Student: The target, a BON domain-containing protein from Bacteriovorax, has just one phenylalanine, on a helix dotted with acidic residues. What makes a nanobody suit this protein?

The target sequence is MSERNIVIRSNEQVRKEIYKAVGEESGIDVHVHDGIVRLTGVVDTEESLDFIESTIRELPGVDDVENELTVKIVQ

The starting nanobody is QVQLVESGGGLVQAGDSLRLSCAASGRTSSLIIMGWFRQAPGKERERVASILLKLGVTDYADSVKGRFTISRDNAKRTLYLQMNTLKPEDTAVYYCAAINTKGEMYWGQGTQVTVSS

The two are predicted to dock like this:
């Protein structure tokens, strides 16, 4: 039986990995402090907010996500 | 810009396995996350599984953890959901979903999975 390795990562390392995943030129801004990831930017639906947050939360080194993404109101 | 087409649904017995496929076409290089959602009659659509495409990090709803596995083929054009040990409460329309770098979300039309006891 194996367990997931516990990985301790710096704020900068976590931030870099998130940007690698979402793209540095995306409309999503990433700030990391003490393992807390704050996401800002605009997405098109509430389901998008949850989808992004839940997936980023599983990244090693992420203790919590402060999801400040906003939903684009008109399309 | 992105089209998603699910396949692999059907009627199975409790305890059976089923594999869903989602073919992605169009502007797929901008996609950052893909996943599976499901909606049972009278319920809100819920996230089942997701994958962060470039890093391969996966996430699962508690109700399917240990039974379902999300994956992609090497060409990164097809998303899979392997569903093992199916239960009647897994009965739903399953949707493939994706988000691009602009936060735009795309949906397939869904595939029905029915699990009889």
């Amino acid at each position: 039986m194996s367990e997931r390795n516990i990985v301790i990562r710096s704020n900068e390392q976590v931030r870099k990995e998130i940007y690698k995943a979402v793209g540095e030129e995306s409309g999503i801004d990433v700030h990391v402090h003490d393992g807390i990831v704050r996401l800002t930017g605009v997405v098109d639906t509430e389901e998008s907010l949850d989808f992004i947050e839940s997936t980023i939360r599983e990244l090693p080194g992420v203790d919590d996500v402060e999801n400040e993404l906003t939903v684009k109101i008109v399309q | 810009q992105v089209q998603l087409v699910e396949s692999g649904g059907g009627l199975v017995q409790a305890g059976d396995s089923l594999r869903l496929s989602c073919a992605a076409s169009g502007r797929t290089s901008s996609l950052i996350i893909m996943g599976w959602f499901r909606q049972a009659p009278g319920k809100e659509r819920e996230r089942v599984a997701s994958i962060l495409l470039k890093l391969g990090v996966t996430d699962y709803a508690d109700s399917v953890k240990g039974r379902f596995t999300i994956s992609r083929d090497n060409a990164k054009r097809t998303l899979y959901l392997q569903m093992n040990t199916l239960k009647p409460e897994d009965t739903a329309v399953y949707y493939c979903a994706a988000i691009n770098t602009k936060g735009e979300m795309y949906w397939g039309q869904g595939t029905q999975v029915t699990v009889s006891s």

Tutor: Every structure and outcome here is computed, and none has been checked by experiment. Numbering runs sequentially along each chain, with no antibody scheme. At the outset, the nanobody cannot be placed reliably on the target.

Student: The first step makes M34L and G35Y in CDR1 and G103D in CDR3, with no dependable contacts to go on. What happens?

Tutor: Predicted affinity falls. The placement is still uncertain, so contacts cannot explain why, and the start remains the running best.

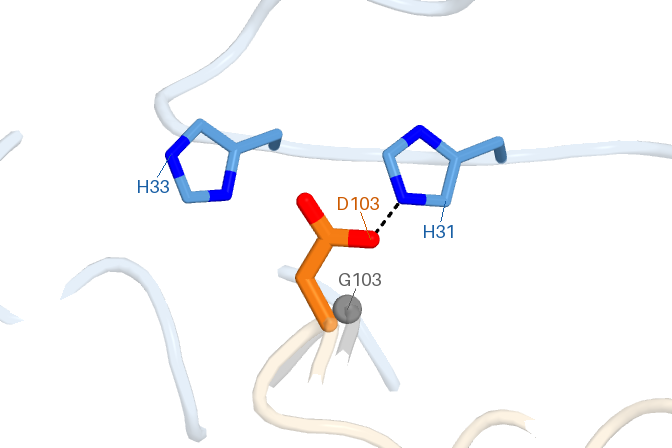
G103D near target His31 and His33, with the old binder laid onto the new pose; the old side chain is gray, the new one orange and the target blue. In every panel, a dashed line is a polar contact in that particular model; the text counts only contacts that most of the models share.

Student: What about L55G in CDR2 with I99A in CDR3? Neither old residue has a known partner.

Tutor: The pair is predicted to weaken binding. Both edits remove hydrophobic bulk, but without a trustworthy pose I cannot tell whether that matters.

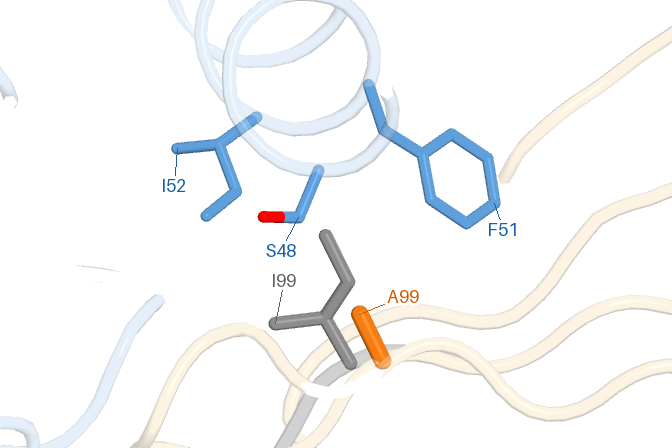
I99A with target Ser48, Phe51 and Ile52.

Student: And S50N alone, at a CDR2 serine whose contacts are also unknown?

Tutor: The predicted effect is negative. The nanobody still has no settled position, so the asparagine has no contacts to interpret.

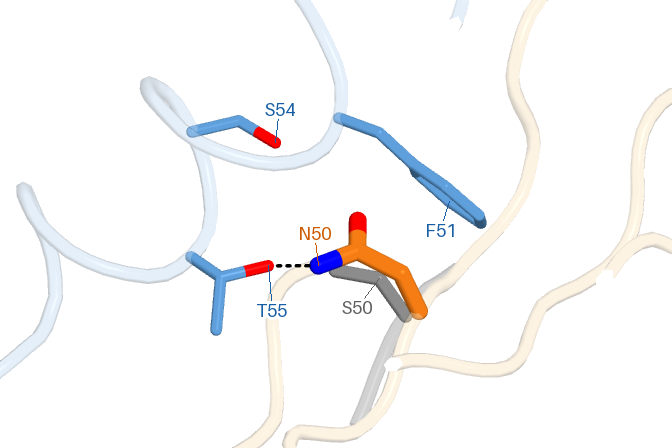
S50N with target Phe51, Ser54 and Thr55.

Student: Next come I32V in CDR1 and A98P and M105L in CDR3, again without established contacts.

Tutor: The modelled interaction gets weaker, and the pose stays unresolved. Proline may constrain the base of CDR3, but no edit can be singled out.

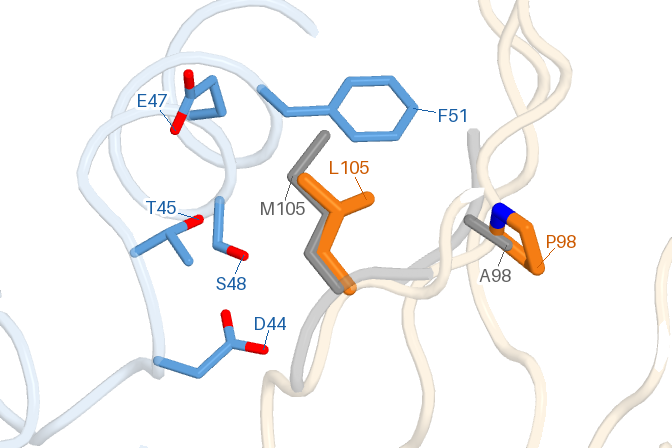
M105L and A98P with target Asp44, Thr45, Glu47, Ser48 and Phe51.

Student: D59S replaces a CDR2 aspartate that has no defined partner. How does it fare?

Tutor: Predicted affinity rises sharply, making this the running best. A credible pose appears, in which binder Ser59 hydrogen-bonds to the backbone of target Ser54. That helix also carries Asp50 and Glu58, so removing a negative charge probably relieves repulsion while leaving a small hydrogen-bond donor.

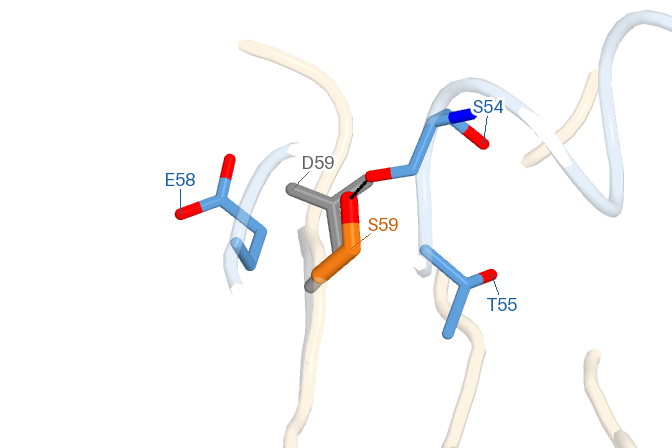
D59S with target Ser54, Thr55 and Glu58.

Student: Building on that, L52Q changes a CDR2 leucine resting against target Ala21, Thr55 and Ile56.

Tutor: It is predicted to strengthen binding, and it is carried forward. Binder Gln52 gives up Ile56, keeps the other two contacts and adds a hydrogen bond to the Ala21 backbone. Binder Ser59 now nestles against target Ser54, while binder Ile33, Ser50 and Leu55 each lose a contact. Glutamine's ability to both pack and reach a backbone partner seems to outweigh those losses.

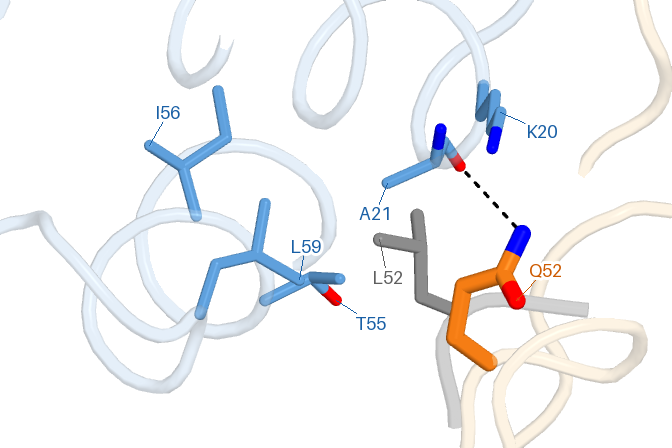
L52Q with target Lys20, Ala21, Thr55, Ile56 and Leu59.

Student: Now S59D comes with T101K. Binder Ser59 lies against target Ser54, and Thr101 in CDR3 only grazes target Val22, Gly23, Glu25 and Ser26.

Tutor: This is predicted to be severely damaging, so the running best stands. The reliable pose disappears. That fits the idea that aspartate is unwelcome beside the acidic helix, although the lysine may share the blame.

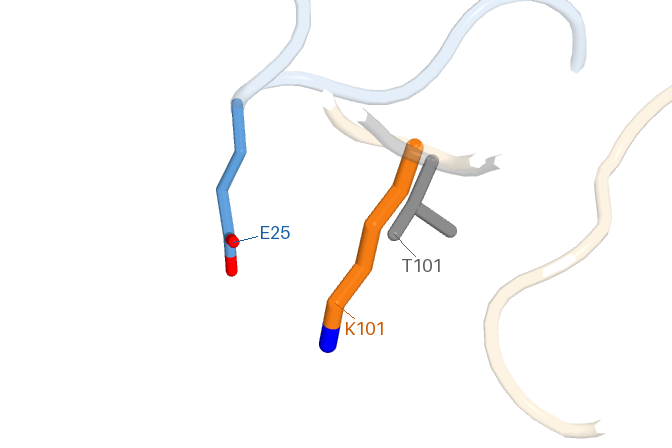
T101K with target Glu25.

Student: What about S50N together with T101S? Binder Ser50 touches target Phe51, and Thr101 has those same light contacts.

Tutor: The modelled interaction gets much stronger, and both edits are kept. Binder Asn50 stays against Phe51 and hydrogen-bonds to target Ser54 and Thr55, while binder Arg47 loses its bond to Ser54. Ser101 brushes the same residues as the threonine did. The amide's new bonds are the likelier cause, though the edits are not separated. S50N had a negative predicted effect on the starting design, so it may need an already seated interface.

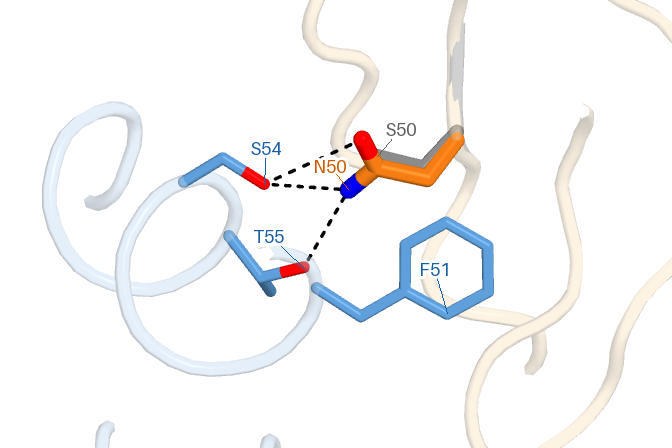
S50N with target Phe51, Ser54 and Thr55.

Student: Then there are I32L, L55I and I99L. Binder Ile32 contacts target Val22, Leu55 contacts Lys20 and Ala21, and Ile99 contacts Ser48 and Phe51.

Tutor: Together they are predicted to be advantageous, and all three enter the running best. Binder Leu32 keeps Val22, Ile55 only skims target Ala21 and Leu59, and Leu99 lies against target Phe51 and Ile52. Binder Ser101 also gains a backbone-to-backbone hydrogen bond with target Glu25. Changing the branching may improve the hydrophobic fit and settle CDR3, but the credit belongs to the set.

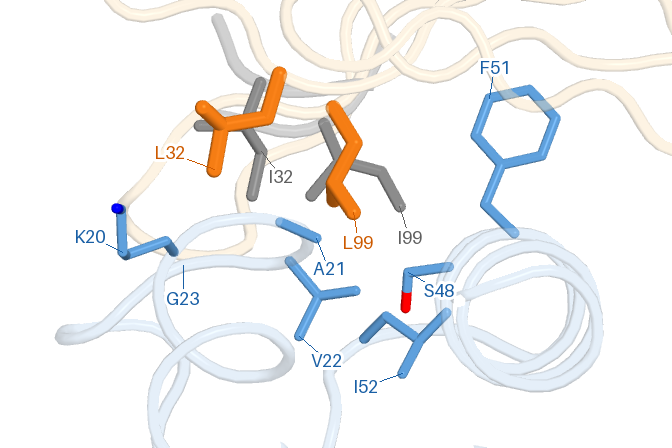
I99L and I32L with target Lys20, Ala21, Val22, Gly23, Ser48, Phe51 and Ile52.

Student: Consider N50S, S101Y and G103K. Binder Asn50 and Ser101 make the bonds you describe, and Gly103 lightly touches target Ser26, Asp44 and Ser48.

Tutor: Predicted affinity falls, and the edits are dropped. Binder Ser50 keeps Phe51 but loses both hydrogen bonds, and Tyr101 merely brushes target Glu25. There are gains: Lys103 bonds to the backbone of target Val22 and meets Ile28, binder Arg47 bonds to target Ser54 again, and binder Ile55 settles against target Lys20 and Ala21. Apparently these do not repay the lost bonds.

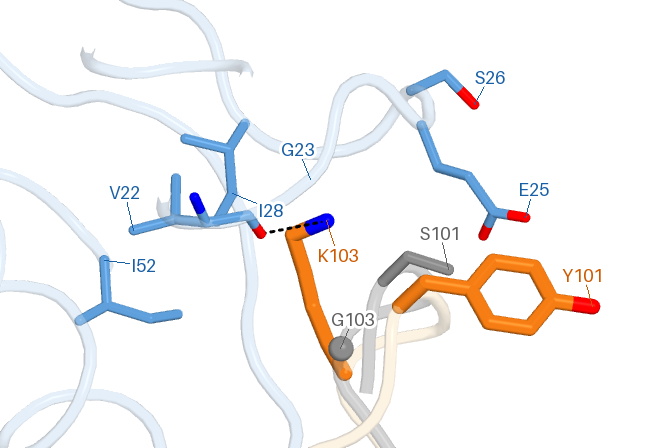
G103K and S101Y with target Val22, Gly23, Glu25, Ser26, Ile28 and Ile52.

Student: What does I33E do? That CDR1 isoleucine sits against target Phe51 and Thr55.

Tutor: It is predicted to weaken binding greatly. Binder Glu33 keeps both contacts and even hydrogen-bonds to Thr55. However, binder Arg47 leaves Phe51, binder Val57 leaves target Leu59, and the Ser101 backbone bond goes. Burying a charge beside an aromatic ring, on an already acidic target, probably costs more than one hydrogen bond returns.

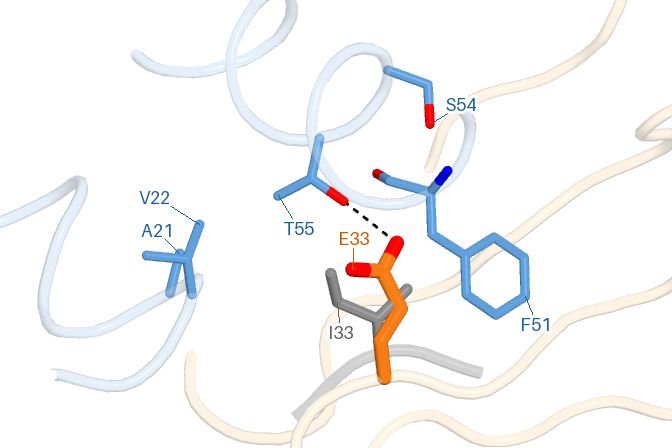
I33E with target Ala21, Val22, Phe51, Ser54 and Thr55.

Student: How about N50Q with A97M? Binder Asn50 and Ala97, in CDR3, both touch target Phe51, and Asn50 bonds to Ser54 and Thr55.

Tutor: The predicted effect is strongly negative, and the nanobody can no longer be placed with confidence. Both edits lengthen side chains next to the same ring, so crowding is plausible, though either could be responsible.

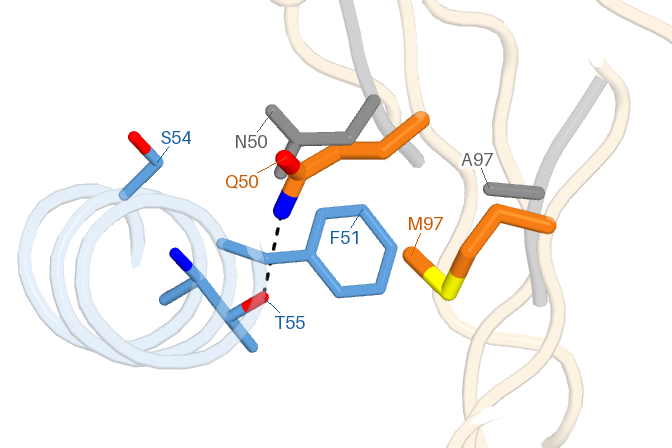
N50Q and A97M with target Phe51, Ser54 and Thr55.

Student: K102R alters a CDR3 lysine that has only glancing contact with target Glu25 and Ser26.

Tutor: It is predicted to be tolerated, with essentially no change, and the running best keeps lysine. Arginine makes the same faint contacts, suggesting that either positive side chain serves at this edge.

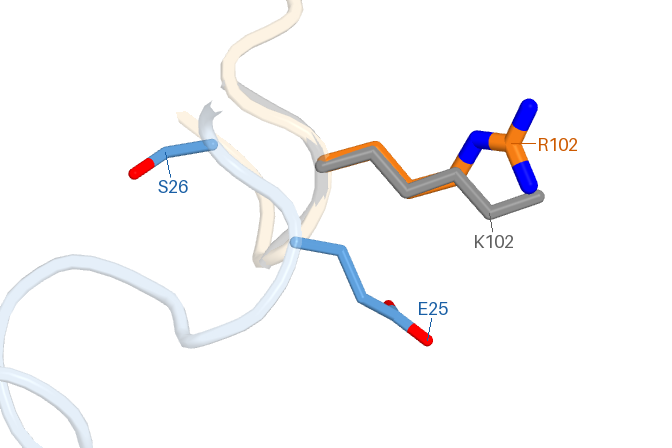
K102R with target Glu25 and Ser26.

Student: And I55L, where the binder's isoleucine skims target Ala21 and Leu59?

Tutor: Predicted affinity holds about level, so Ile55 stays. Leucine touches the same residues just as lightly, although binder Val57 loses target Leu59. This suggests that the earlier triple edit owes its predicted gain mainly to I32L, I99L or both.

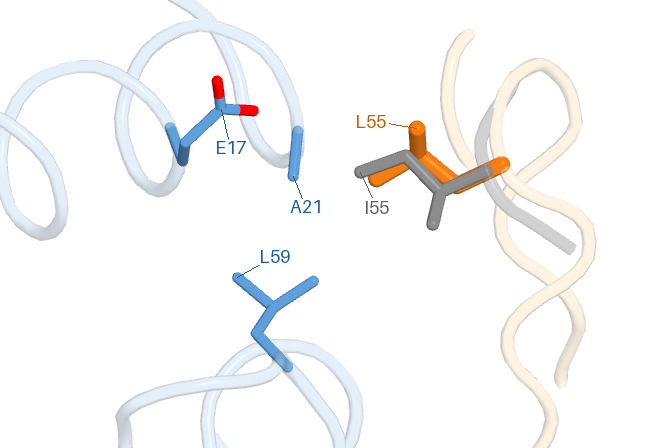
I55L with target Glu17, Ala21 and Leu59.

Student: Take K102G with M105T. Binder Lys102 grazes target Glu25 and Ser26, while Met105 lies across Glu47, Ser48 and Phe51.

Tutor: The modelled interaction gets weaker, so neither is kept. Gly102 retains the light contacts, but Thr105 exchanges all of methionine's packing for a hydrogen bond to target Asp44. Binder Arg47 loses Phe51, and the Ser101 backbone bond disappears. Uncovering the ring is a likely cost, though glycine could also loosen the loop or forfeit a useful charge.

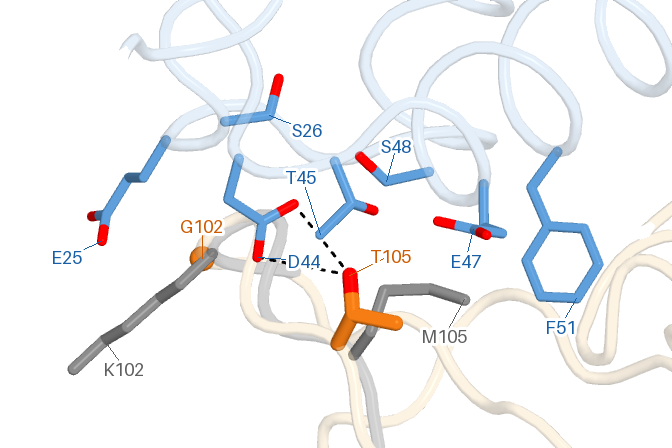
M105T and K102G with target Glu25, Ser26, Asp44, Thr45, Glu47, Ser48 and Phe51.

Student: What if I33T replaces the binder isoleucine that touches target Phe51 and Thr55?

Tutor: That is predicted to be damaging, though less so than glutamate. Thr33 keeps Phe51 but no longer reaches Thr55, and binder Ser101 again loses its bond to target Glu25. Both substitutions suggest that this position needs nonpolar bulk.

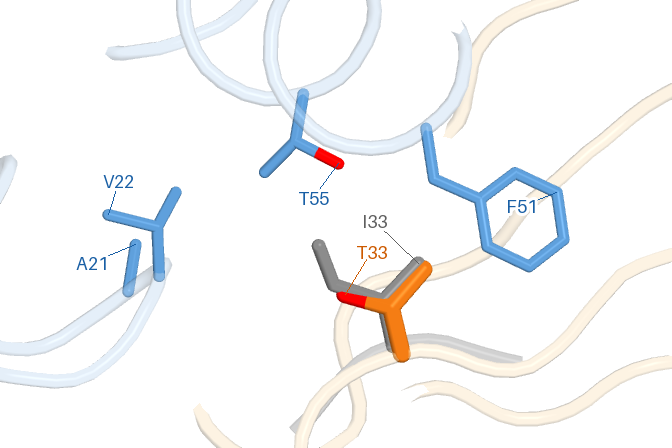
I33T with target Ala21, Val22, Phe51 and Thr55.

Student: Which design comes out best overall?

Tutor: The one carrying I32L, S50N, L52Q, L55I, D59S, I99L and T101S. Its predicted affinity is far above the start's, and its interface is confidently modelled.

Its sequence is QVQLVESGGGLVQAGDSLRLSCAASGRTSSLLIMGWFRQAPGKERERVANIQLKIGVTSYADSVKGRFTISRDNAKRTLYLQMNTLKPEDTAVYYCAALNSKGEMYWGQGTQVTVSS

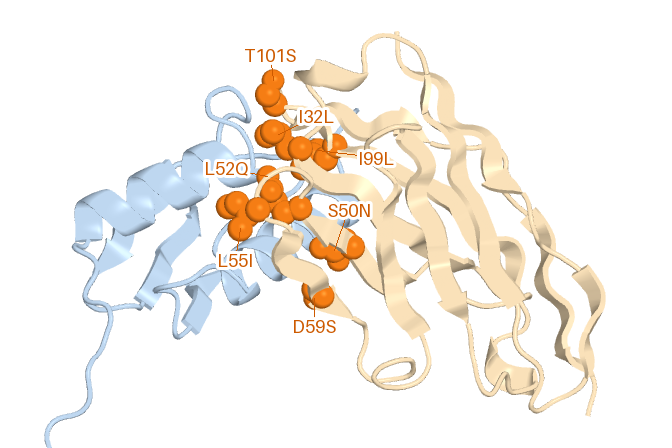
The whole final complex, with the target pale blue, the binder pale orange and side chains that differ from the start as orange spheres.

Student: So what does this target want from a binder?

Tutor: The predictions favor a snug, largely hydrophobic pocket around target Phe51. Binder Ile33, Ala97, Leu99 and Met105 line it, along with Asn50 and the framework's Phe37 and Arg47. Nearby, binder Leu32 covers target Val22, and binder Val57 meets target Glu58 and Leu59.

Around that core, they favor neutral hydrogen-bonding groups: binder Asn50 for target Ser54 and Thr55, Gln52 for the target Ala21 backbone, and the backbone of Ser101 for that of target Glu25. Position 59 suits a small, uncharged serine. In the framework, Arg45 forms a salt bridge with target Glu47 and Trp107 rests against it, though neither is tested by an edit.

Binder positions 55 and 102 accept conservative swaps. The predictions argue against acidic side chains at 33 and 59 and against a smaller polar one at 33. Less certainly, they also disfavor adding bulk at 50 and 97 or shortening Met105.